# Reading a helical minibinder against a DUF1059 domain protein

The target is a DUF1059 domain-containing protein from Candidatus Yanofskybacteria, and the binder is a small helical protein of 94 residues. Structures and binding effects here are all calculated; nothing has been measured in the laboratory. Each substitution is tried on the working design, meaning the best one so far, and is carried forward only if it is predicted to bind better.

The target's site mixes three kinds of surface: greasy methionines (Met1, Met14, Met28, Met31, Met32), a helix stretch of small residues (Gly35, Ala36, Ala38, Ala39), and charged residues (Asp12, Asp17, Glu23, Glu27, Asp43, Arg44).

Target sequence: MNKYSMTCTCGDVMTVDALSIEEAVSEMKGMMSPGALAAHMADRHAGENLPTMDKFYESIEKNLKLDR

Starting binder sequence: PIVAERLQAAVARTERILRRGYITLREALELLERYEEILDDPRLSPANRIKAQNYAEYVIFKIGQQSRKILRQVRARSANIFDLDVVIEVLREQ

Predicted structure:
């Protein structure tokens, strides 16, 4: 089991434990609901437009990395 | 108006806690119980119902990141990890 993380431009570090990068991406996508993303944006990115879930999922794929 | 004020207070508390970068199980439970009470109020406006739901999911997201154990226990009981009743039940057992 490995720890994977990504850091939002606001400084928030988002983590997940998984056996592979493919599983980590799938897990992170499942944990970040549209509602959770909307709340995160309202909390830490006030005034910014809410990204589409597709754009956010692309960000996960690009930025999620093994933490070791 | 009272339920809207309770929502505003819960949202502010959520934001203060999450700015620290972590949330305790006790803090998560207290917040989710507040959101459940708010969501159970039939006078809550549709817009505020969406906001309460979104912030409850935000709390669940953060605790799920921090605790694989909690996430596993929730999944054992519900296909929906954002099932507020189930998450509260699991947190109370800790």
């Amino acid at each position: 089991m490995n720890k994977y993380s990504m850091t939002c431009t606001c400084g928030d570090v988002m983590t997940v434990d998984a056996l592979s990068i493919e599983e980590a991406v799938s897990e992170m996508k499942g944990m970040m609901s549209p509602g959770a993303l909307a709340a995160h944006m309202a909390d830490r990115h006030a005034g910014e437009n809410l990204p589409t879930m597709d754009k956010f999922y692309e960000s996960i794929e690009k930025n999620l990395k093994l933490d070791r | 108006p009272i339920v809207a004020e309770r929502l505003q207070a819960a949202v502010a508390r959520t934001e203060r806690i999450l700015r620290r970068g972590y949330i305790t199980l006790r803090e998560a439970l207290e917040l989710l119980e507040r959101y459940e009470e708010i969501l159970d109020d039939p006078r809550l406006s549709p817009a505020n119902r969406i906001k309460a739901q979104n912030y409850a999911e935000y709390v669940i997201f953060k605790i799920g990141q921090q605790s694989r154990k909690i996430l596993r226990q929730v999944r054992a009981r519900s296909a929906n990890i954002f099932d507020l009743d189930v998450v509260i039940e699991v947190l109370r057992e800790q």

## The charged edges: Asp43 and Asp17

Problem: An acid on the binder sits close to an acid on the target. Binder Glu15, on helix 1, packs against target Asp43 with like charge nearby. The substitution p.Glu15Arg reverses the binder's charge. Keep, cut, or indifferent?

Solution: Cut; binding is predicted to worsen. Arg15 still packs on Asp43 and now forms a salt bridge with it, so the local contacts look improved. They do not explain the loss, and the working design keeps Glu15.

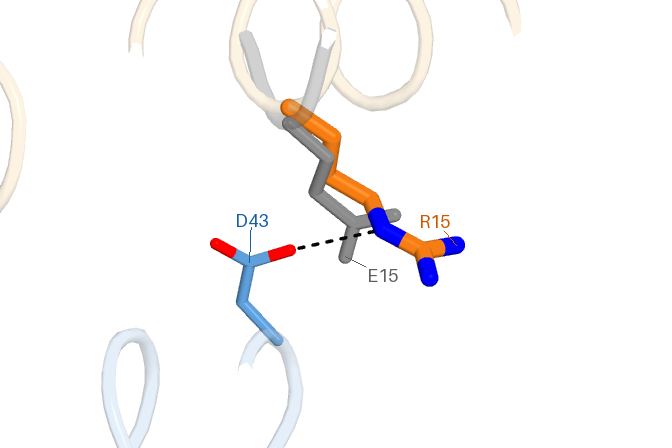
Close-up of p.Glu15Arg, with the old side chain in gray, the new one in orange and target residue Asp43 in blue. Dashes in these pictures mark polar contacts in a single prediction; the text goes by what most predictions agree on, which may be fewer bonds.

Problem: An aromatic side chain can offer both a flat face and a polar group. Binder Tyr58, on helix 3, packs on target Ala39, His40 and Asp43 and hydrogen-bonds to Asp43. The substitution p.Tyr58Trp keeps the aromaticity but enlarges the side chain and removes the hydroxyl. Is the variant predicted to be an improvement on the working design?

Solution: No, it is a large step backward in the prediction. Trp58 spreads over Ala36, Ala39, His40, Asp43 and Arg44, but the hydrogen bond to Asp43 is gone. Elsewhere, Gln65 loses its packing on Met14, and Ile81 and Phe82 lose theirs on Met31. The bulkier ring probably costs more than its extra contact returns. Tyr58 stays.

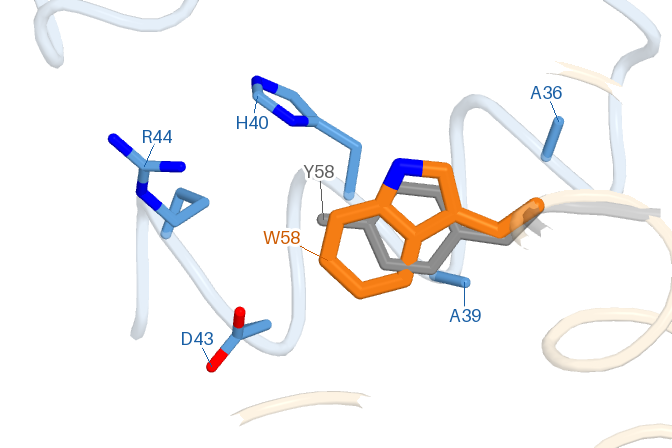
Close-up of p.Tyr58Trp with target residues Ala36, Ala39, His40, Asp43 and Arg44.

Problem: What charge belongs near the start of the target chain, where Met1 lies close to the acidic Asp17? Binder Arg68, on helix 4, packs on Met1. The substitution p.Arg68Glu swaps a positive side chain for a negative one. Is the binder improved by it?

Solution: It appears not; the model expects weaker binding. Glu68 still packs on Met1 and also reaches Asp17, where it brings like charge close. Repulsion between the two acids is a likely reason. Arg68 remains in the working design.

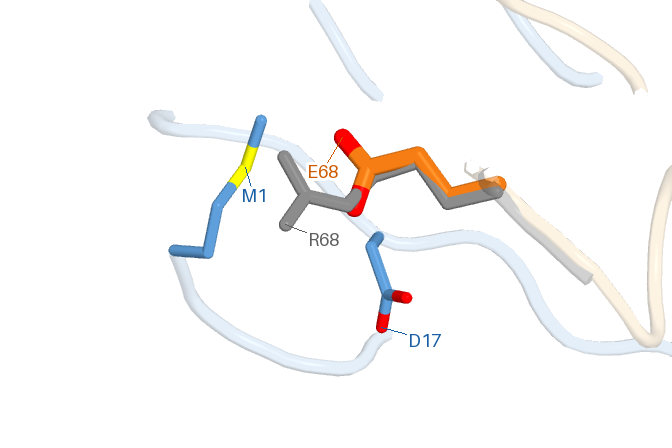
Close-up of p.Arg68Glu with target residues Met1 and Asp17.

## The small-residue helix, from Gly35 to Arg44

Problem: How much can one hydroxyl matter over an alanine? Binder Tyr55, on helix 3, packs on target Ala39. The substitution p.Tyr55Phe removes only that hydroxyl and leaves the ring. Does it confer improved recognition of the target?

Solution: No, recognition is predicted to worsen. Phe55 packs on Ala39 just as the tyrosine does. The lost hydroxyl is the only chemical difference, yet no listed contact depends on it, so the cause stays open. The working design keeps Tyr55.

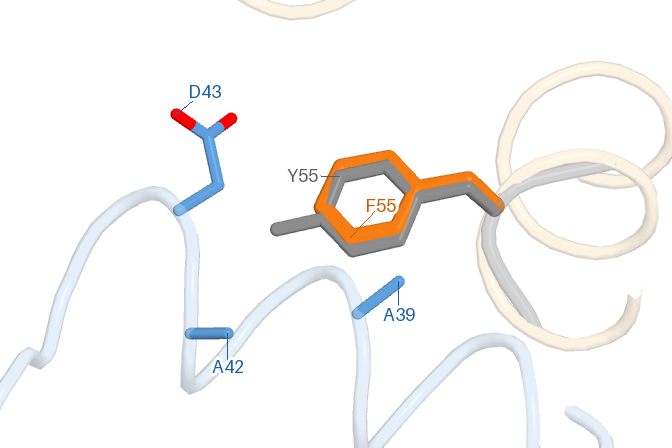
Close-up of p.Tyr55Phe with target residues Ala39, Ala42 and Asp43.

Problem: Gly35 offers almost no side chain to grip, which leaves open what should face it. Binder Asn54, on helix 3, packs there. The substitution p.Asn54Trp replaces a small polar side chain with a large aromatic one. How does it rate as a modification to binding?

Solution: Harmful, most likely, according to the prediction. Trp54 packs on both Gly35 and Ala38, while Phe61 gains packing on Ala36 and Gln65 on Thr15. More contact does not bring better predicted binding here. One possible reason is that so large a group fits poorly against such small residues. Asn54 is retained.

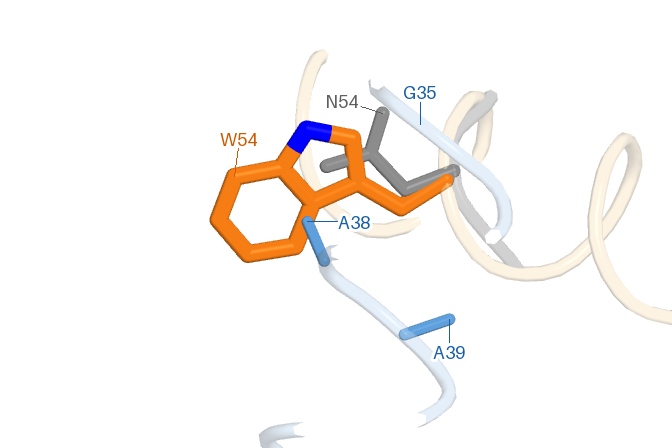
Close-up of p.Asn54Trp with target residues Gly35, Ala38 and Ala39.

Problem: Target Asp43 and Arg44 sit side by side with opposite charges, so a positive binder residue meets both attraction and repulsion. Binder Arg19, on helix 1, forms a salt bridge with Asp43, hydrogen-bonds to its backbone, and has like charge close to Arg44. The substitution p.Arg19Lys keeps the charge on a different side chain. Keep, cut, or indifferent?

Solution: Indifferent; predicted binding is flat. Lys19 loses the listed contacts with Asp43 and only grazes Arg44. Its retained positive charge may help explain why so little changes overall. With no gain, the working design keeps Arg19.

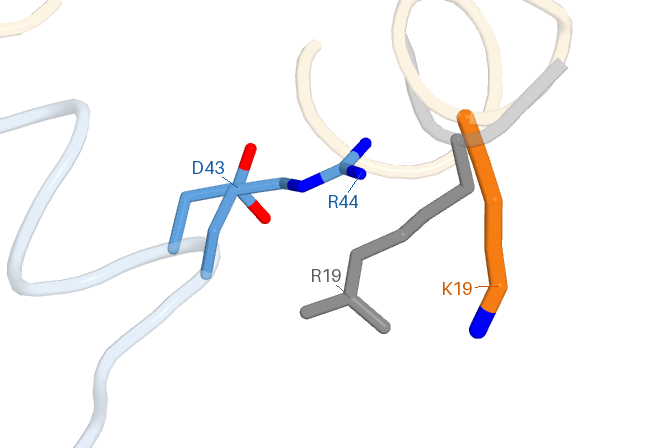
Close-up of p.Arg19Lys with target residues Asp43 and Arg44.

## The methionine surface around Met31

Problem: Where greasy Met31 gives way to polar Ser33, should a binder side chain be purely greasy or partly polar? Binder Phe82, in a loop, packs on both. The substitution p.Phe82Tyr adds a hydroxyl to the ring. Is the variant predicted to be an improvement on the working design?

Solution: No, the two come out roughly equal in the prediction. Tyr82 hydrogen-bonds to the backbone of Met31 and still packs on Ser33, but its own packing on Met31 is lost, as is that of Ile81. The polar gain and the greasy loss may offset each other. Phe82 stays for now.

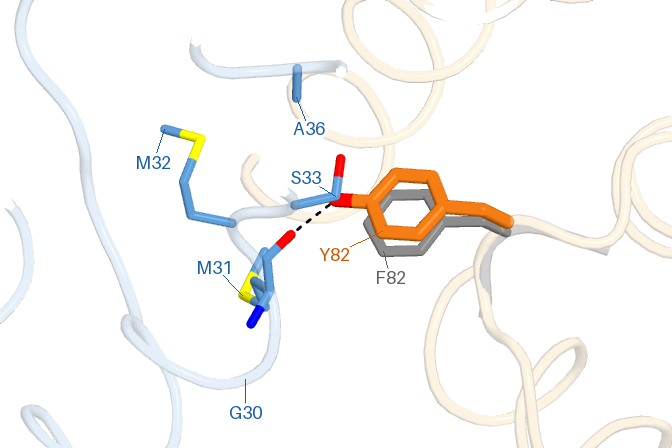
Close-up of p.Phe82Tyr with target residues Gly30, Met31, Met32, Ser33 and Ala36.

Problem: Met31 is long and greasy, and Glu27 is a charged neighbor. Binder Leu71, on helix 4, packs on Met31. The substitution p.Leu71Val shortens the side chain but keeps it greasy. Is the binder improved by it?

Solution: It appears not; no real change is predicted. Val71 loses the packing on Met31 and makes only slight contact with Glu27, while Arg68 gains packing on Asp17. Leu71's contact may simply contribute little. The working design is unchanged.

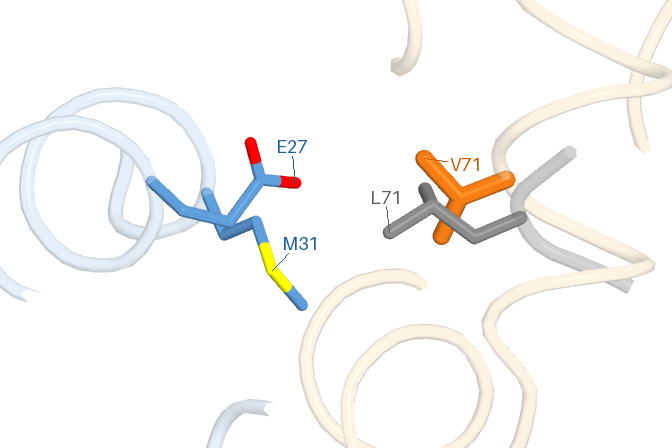
Close-up of p.Leu71Val with target residues Glu27 and Met31.

Problem: A polar side chain among methionines can hydrogen-bond, while a greasy one can pack more fully. Binder Gln65, on helix 3, packs on Met14 and Met31 and hydrogen-bonds to the backbone of Thr15. The substitution p.Gln65Met gives up the polar group. Does it confer improved recognition of the target?

Solution: No; recognition is predicted to be unaffected. Met65 packs on Met14, Thr15, Met28 and Met31, but the hydrogen bond is gone. Wider greasy contact seems to make up for the lost polar one without exceeding it. Gln65 is kept.

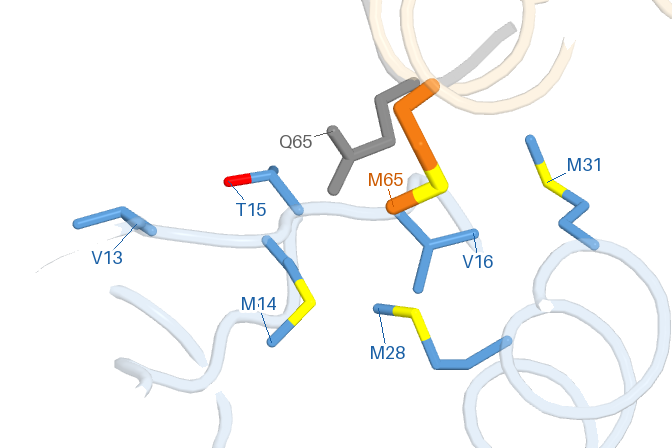
Close-up of p.Gln65Met with target residues Val13, Met14, Thr15, Val16, Met28 and Met31.

## From Ser33 back to Met31

Problem: Ser33 and Ala36 set a polar group near a greasy one. Binder Glu57, on helix 3, hydrogen-bonds to Ser33 and packs on Ala36. The substitution p.Glu57Ile favors the greasy side alone. How does it rate as a modification to binding?

Solution: Harmful, most likely, and by a large predicted margin. The model finds no reliable placement for this variant, so there are no new contacts to read. Isoleucine cannot replace the hydrogen bond to Ser33, which is a plausible part of the loss. Glu57 stays.

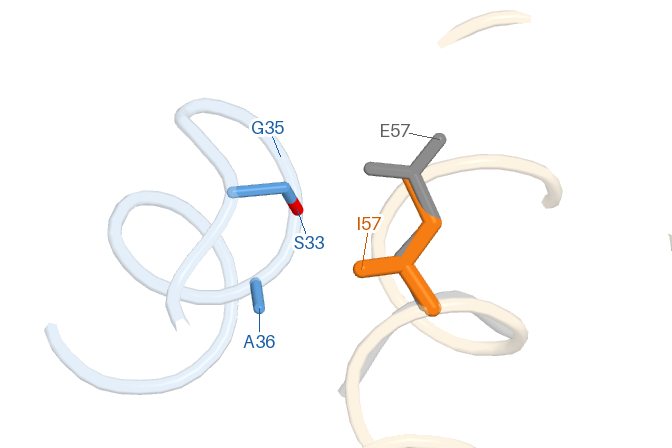
Close-up of p.Glu57Ile, the variant laid onto the earlier design's pose, with target residues Ser33, Gly35 and Ala36.

Problem: Glycine has no side chain to offer a greasy surface. Binder Gly64, on helix 3, makes only slight contact with target Met31. The substitution p.Gly64Leu places a greasy side chain there. Keep, cut, or indifferent?

Solution: Keep; binding is predicted to improve. Yet Leu64 also makes only slight contact with Met31, and Leu71 loses its packing on that residue. The contacts do not account for the gain, although a greasy side chain is at least compatible with a methionine neighbor. Leu64 is carried forward into the working design.

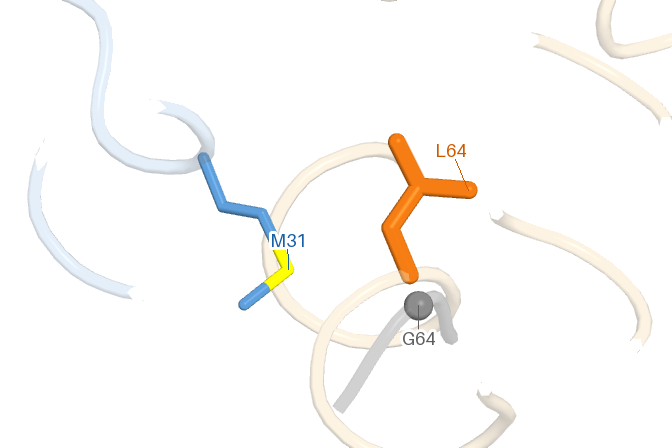
Close-up of p.Gly64Leu with target residue Met31.

Problem: The loop position beside Met31 and Ser33 can also be made small and polar. Binder Phe82 packs on both residues. The substitution p.Phe82Asn, made alongside Leu64, removes the ring altogether. Is the variant predicted to be an improvement on the working design?

Solution: Yes, a clear improvement is predicted. Asn82 itself only grazes Ser33. Elsewhere, Arg19 gains packing on Arg44, Glu57 on Gly35 and Leu71 on Met31. The ring's own contacts were apparently dispensable, and the gains elsewhere may contribute. Asn82 joins Leu64 in the working design.

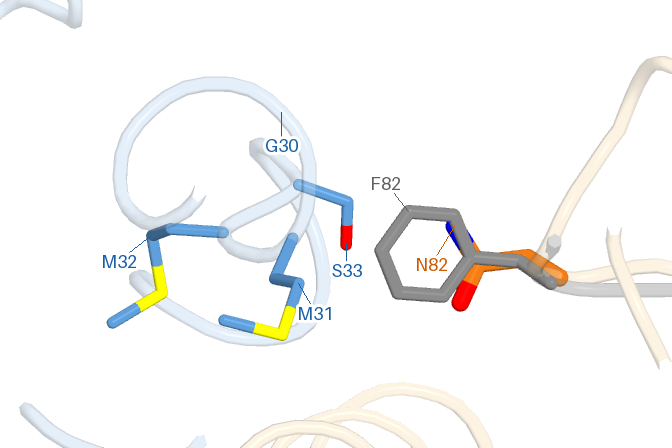
Close-up of p.Phe82Asn with target residues Gly30, Met31, Met32 and Ser33.

## Helix contacts revisited

Problem: Should a greasy residue at the edge of the interface, near a positive target residue, become charged? Binder Leu18, on helix 1, just touches target Arg44. The substitution p.Leu18Arg introduces a long positive side chain. Is the binder improved by it?

Solution: It appears not; predicted binding is far worse. No dependable pose emerges, so the contacts cannot be compared. Placing positive charge near Arg44 is a plausible cause. Leu18 stays.

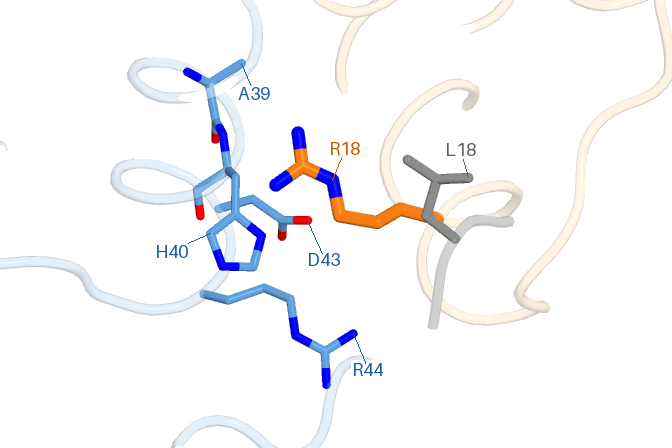
Close-up of p.Leu18Arg, the variant laid onto the earlier design's pose, with target residues Ala39, His40, Asp43 and Arg44.

Problem: Gly35 and its alanine neighbors might suit a greasy partner of moderate size. Binder Asn54 packs on Gly35. The substitution p.Asn54Ile is greasy and far smaller than tryptophan. Does it confer improved recognition of the target?

Solution: No, recognition is predicted to worsen. Ile54 packs on Gly35, Ala38 and Ala39, but Arg19 loses its packing on Arg44 and Gln65 its packing on Met14. As with tryptophan, added greasy contact does not help, so losing asparagine's polarity may matter as well as size. Asn54 remains.

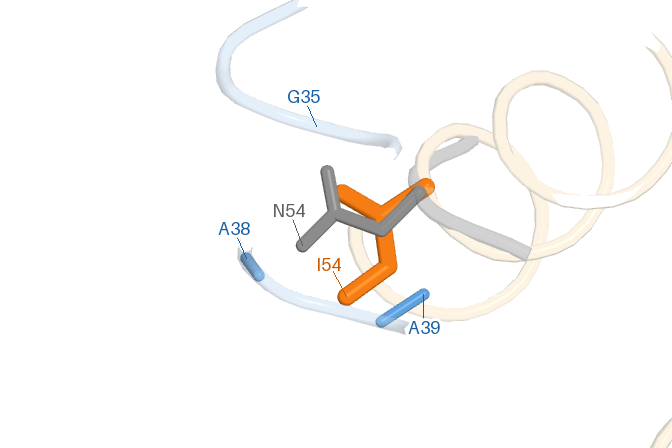
Close-up of p.Asn54Ile with target residues Gly35, Ala38 and Ala39.

Problem: Would a flexible, greasy side chain match Met31 better than a branched one? Binder Leu71 packs on Met31. The substitution p.Leu71Met tests a methionine against a methionine. How does it rate as a modification to binding?

Solution: Neutral, most likely, in the prediction. Met71 makes only slight contact with Glu27 and Met31, and Arg19 loses its packing on Arg44. As with valine, weaker contact here carries little predicted cost. Leu71 is kept.

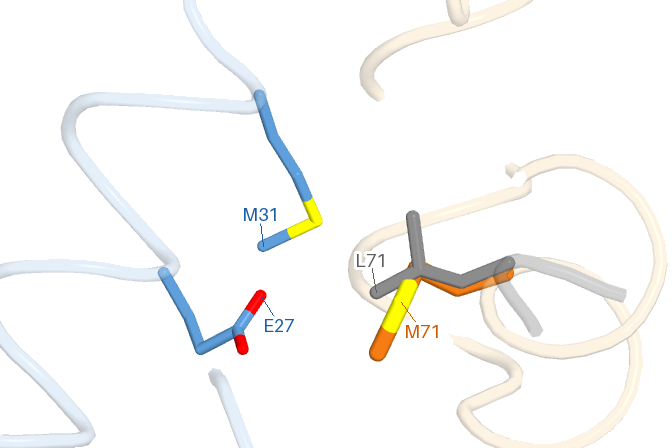
Close-up of p.Leu71Met with target residues Glu27 and Met31.

Problem: The same position also lies near Glu27, so a polar side chain might find a partner. Binder Leu71 packs on Met31. The substitution p.Leu71Asn trades greasiness for hydrogen-bonding ability. Keep, cut, or indifferent?

Solution: Indifferent; predicted binding is flat. Asn71 hydrogen-bonds to Glu27 but loses the packing on Met31. One contact appears to stand in for the other. The working design keeps Leu71.

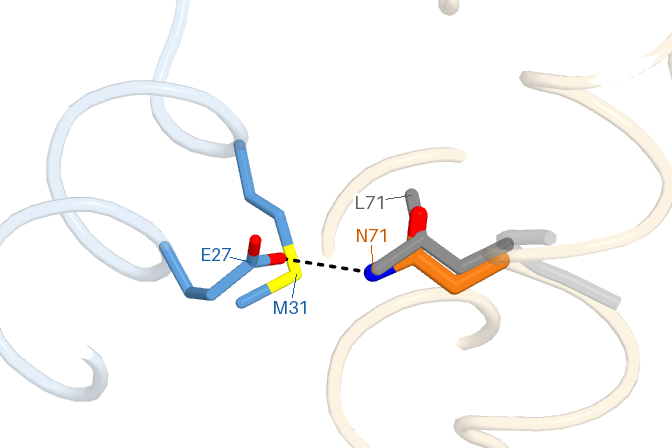
Close-up of p.Leu71Asn with target residues Glu27 and Met31.

Problem: Like charge near Asp43 can be removed without adding the opposite charge. Binder Glu15 packs on Asp43 with its acid close by. The substitution p.Glu15Ile is greasy and neutral. Is the variant predicted to be an improvement on the working design?

Solution: No, it is a large step backward in the prediction. Ile15 still packs on Asp43, and Tyr58 gains a hydrogen bond to His40. However, Tyr58 loses its packing on Asp43, and Arg19 its packing on Arg44. Those losses may contribute, but they do not clearly explain so large a drop. Glu15 stays.

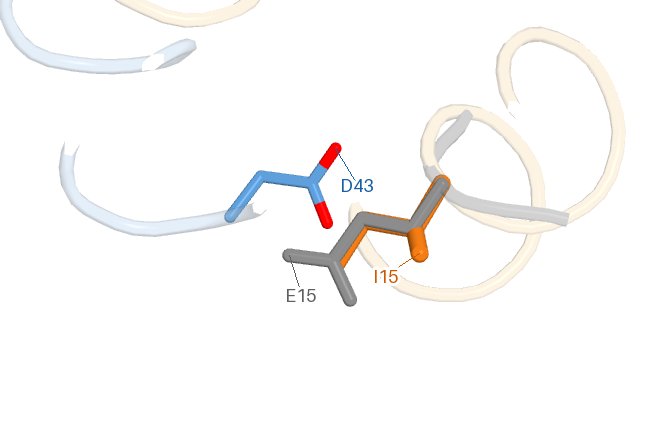
Close-up of p.Glu15Ile with target residue Asp43.

## The final design and what this target wants

The best design carries two substitutions, p.Gly64Leu and p.Phe82Asn, and is predicted to bind far better than the start.

Final binder sequence: PIVAERLQAAVARTERILRRGYITLREALELLERYEEILDDPRLSPANRIKAQNYAEYVIFKILQQSRKILRQVRARSANINDLDVVIEVLREQ

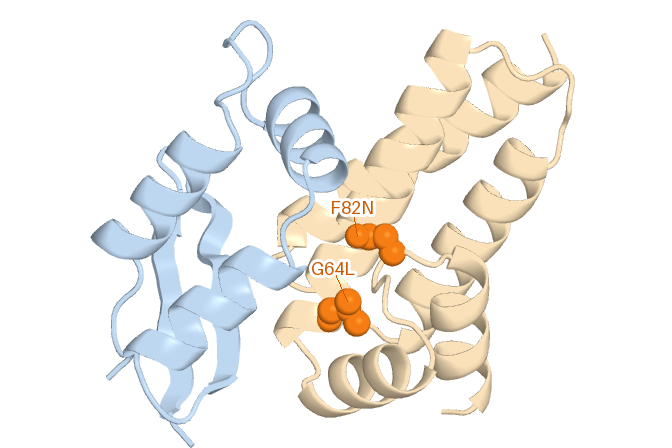
The whole final complex, with the target in pale blue, the binder in pale orange and the side chains that differ from the start as orange spheres.

Over the small-residue helix, the predictions favor binder Tyr55 and Tyr58, whose rings cover Ala39 while Tyr58 also hydrogen-bonds to Asp43. They favor a small polar Asn54 over Gly35, since both greasy replacements lose ground despite touching more. Glu57 also looks important, with its hydrogen bond to Ser33.

At the charged edges, positive side chains suit the target's acids. In the final model, Arg68 bridges to Glu23, Arg75 to Glu27, and Lys62 to Asp12, though only Arg68 has been tested by substitution. At position 19, arginine and lysine are predicted to serve about equally. Charge matching is not a complete guide: Glu15 sits near Asp43, yet both arginine and isoleucine are predicted to be worse there. New positive charge beside Arg44, as at position 18, is best avoided.

On the methionine surface, Phe61 packs on Met14, Met28, Met31 and Met32, although it is never varied. Leucine is favored over glycine at position 64, for reasons the contacts leave unclear. Positions 65 and 71 tolerate either greasy or polar side chains, and position 82 favors asparagine over an aromatic ring. The broader lesson is that added contact alone is a poor guide: the predictions favor side chains whose size and polarity suit their neighbors.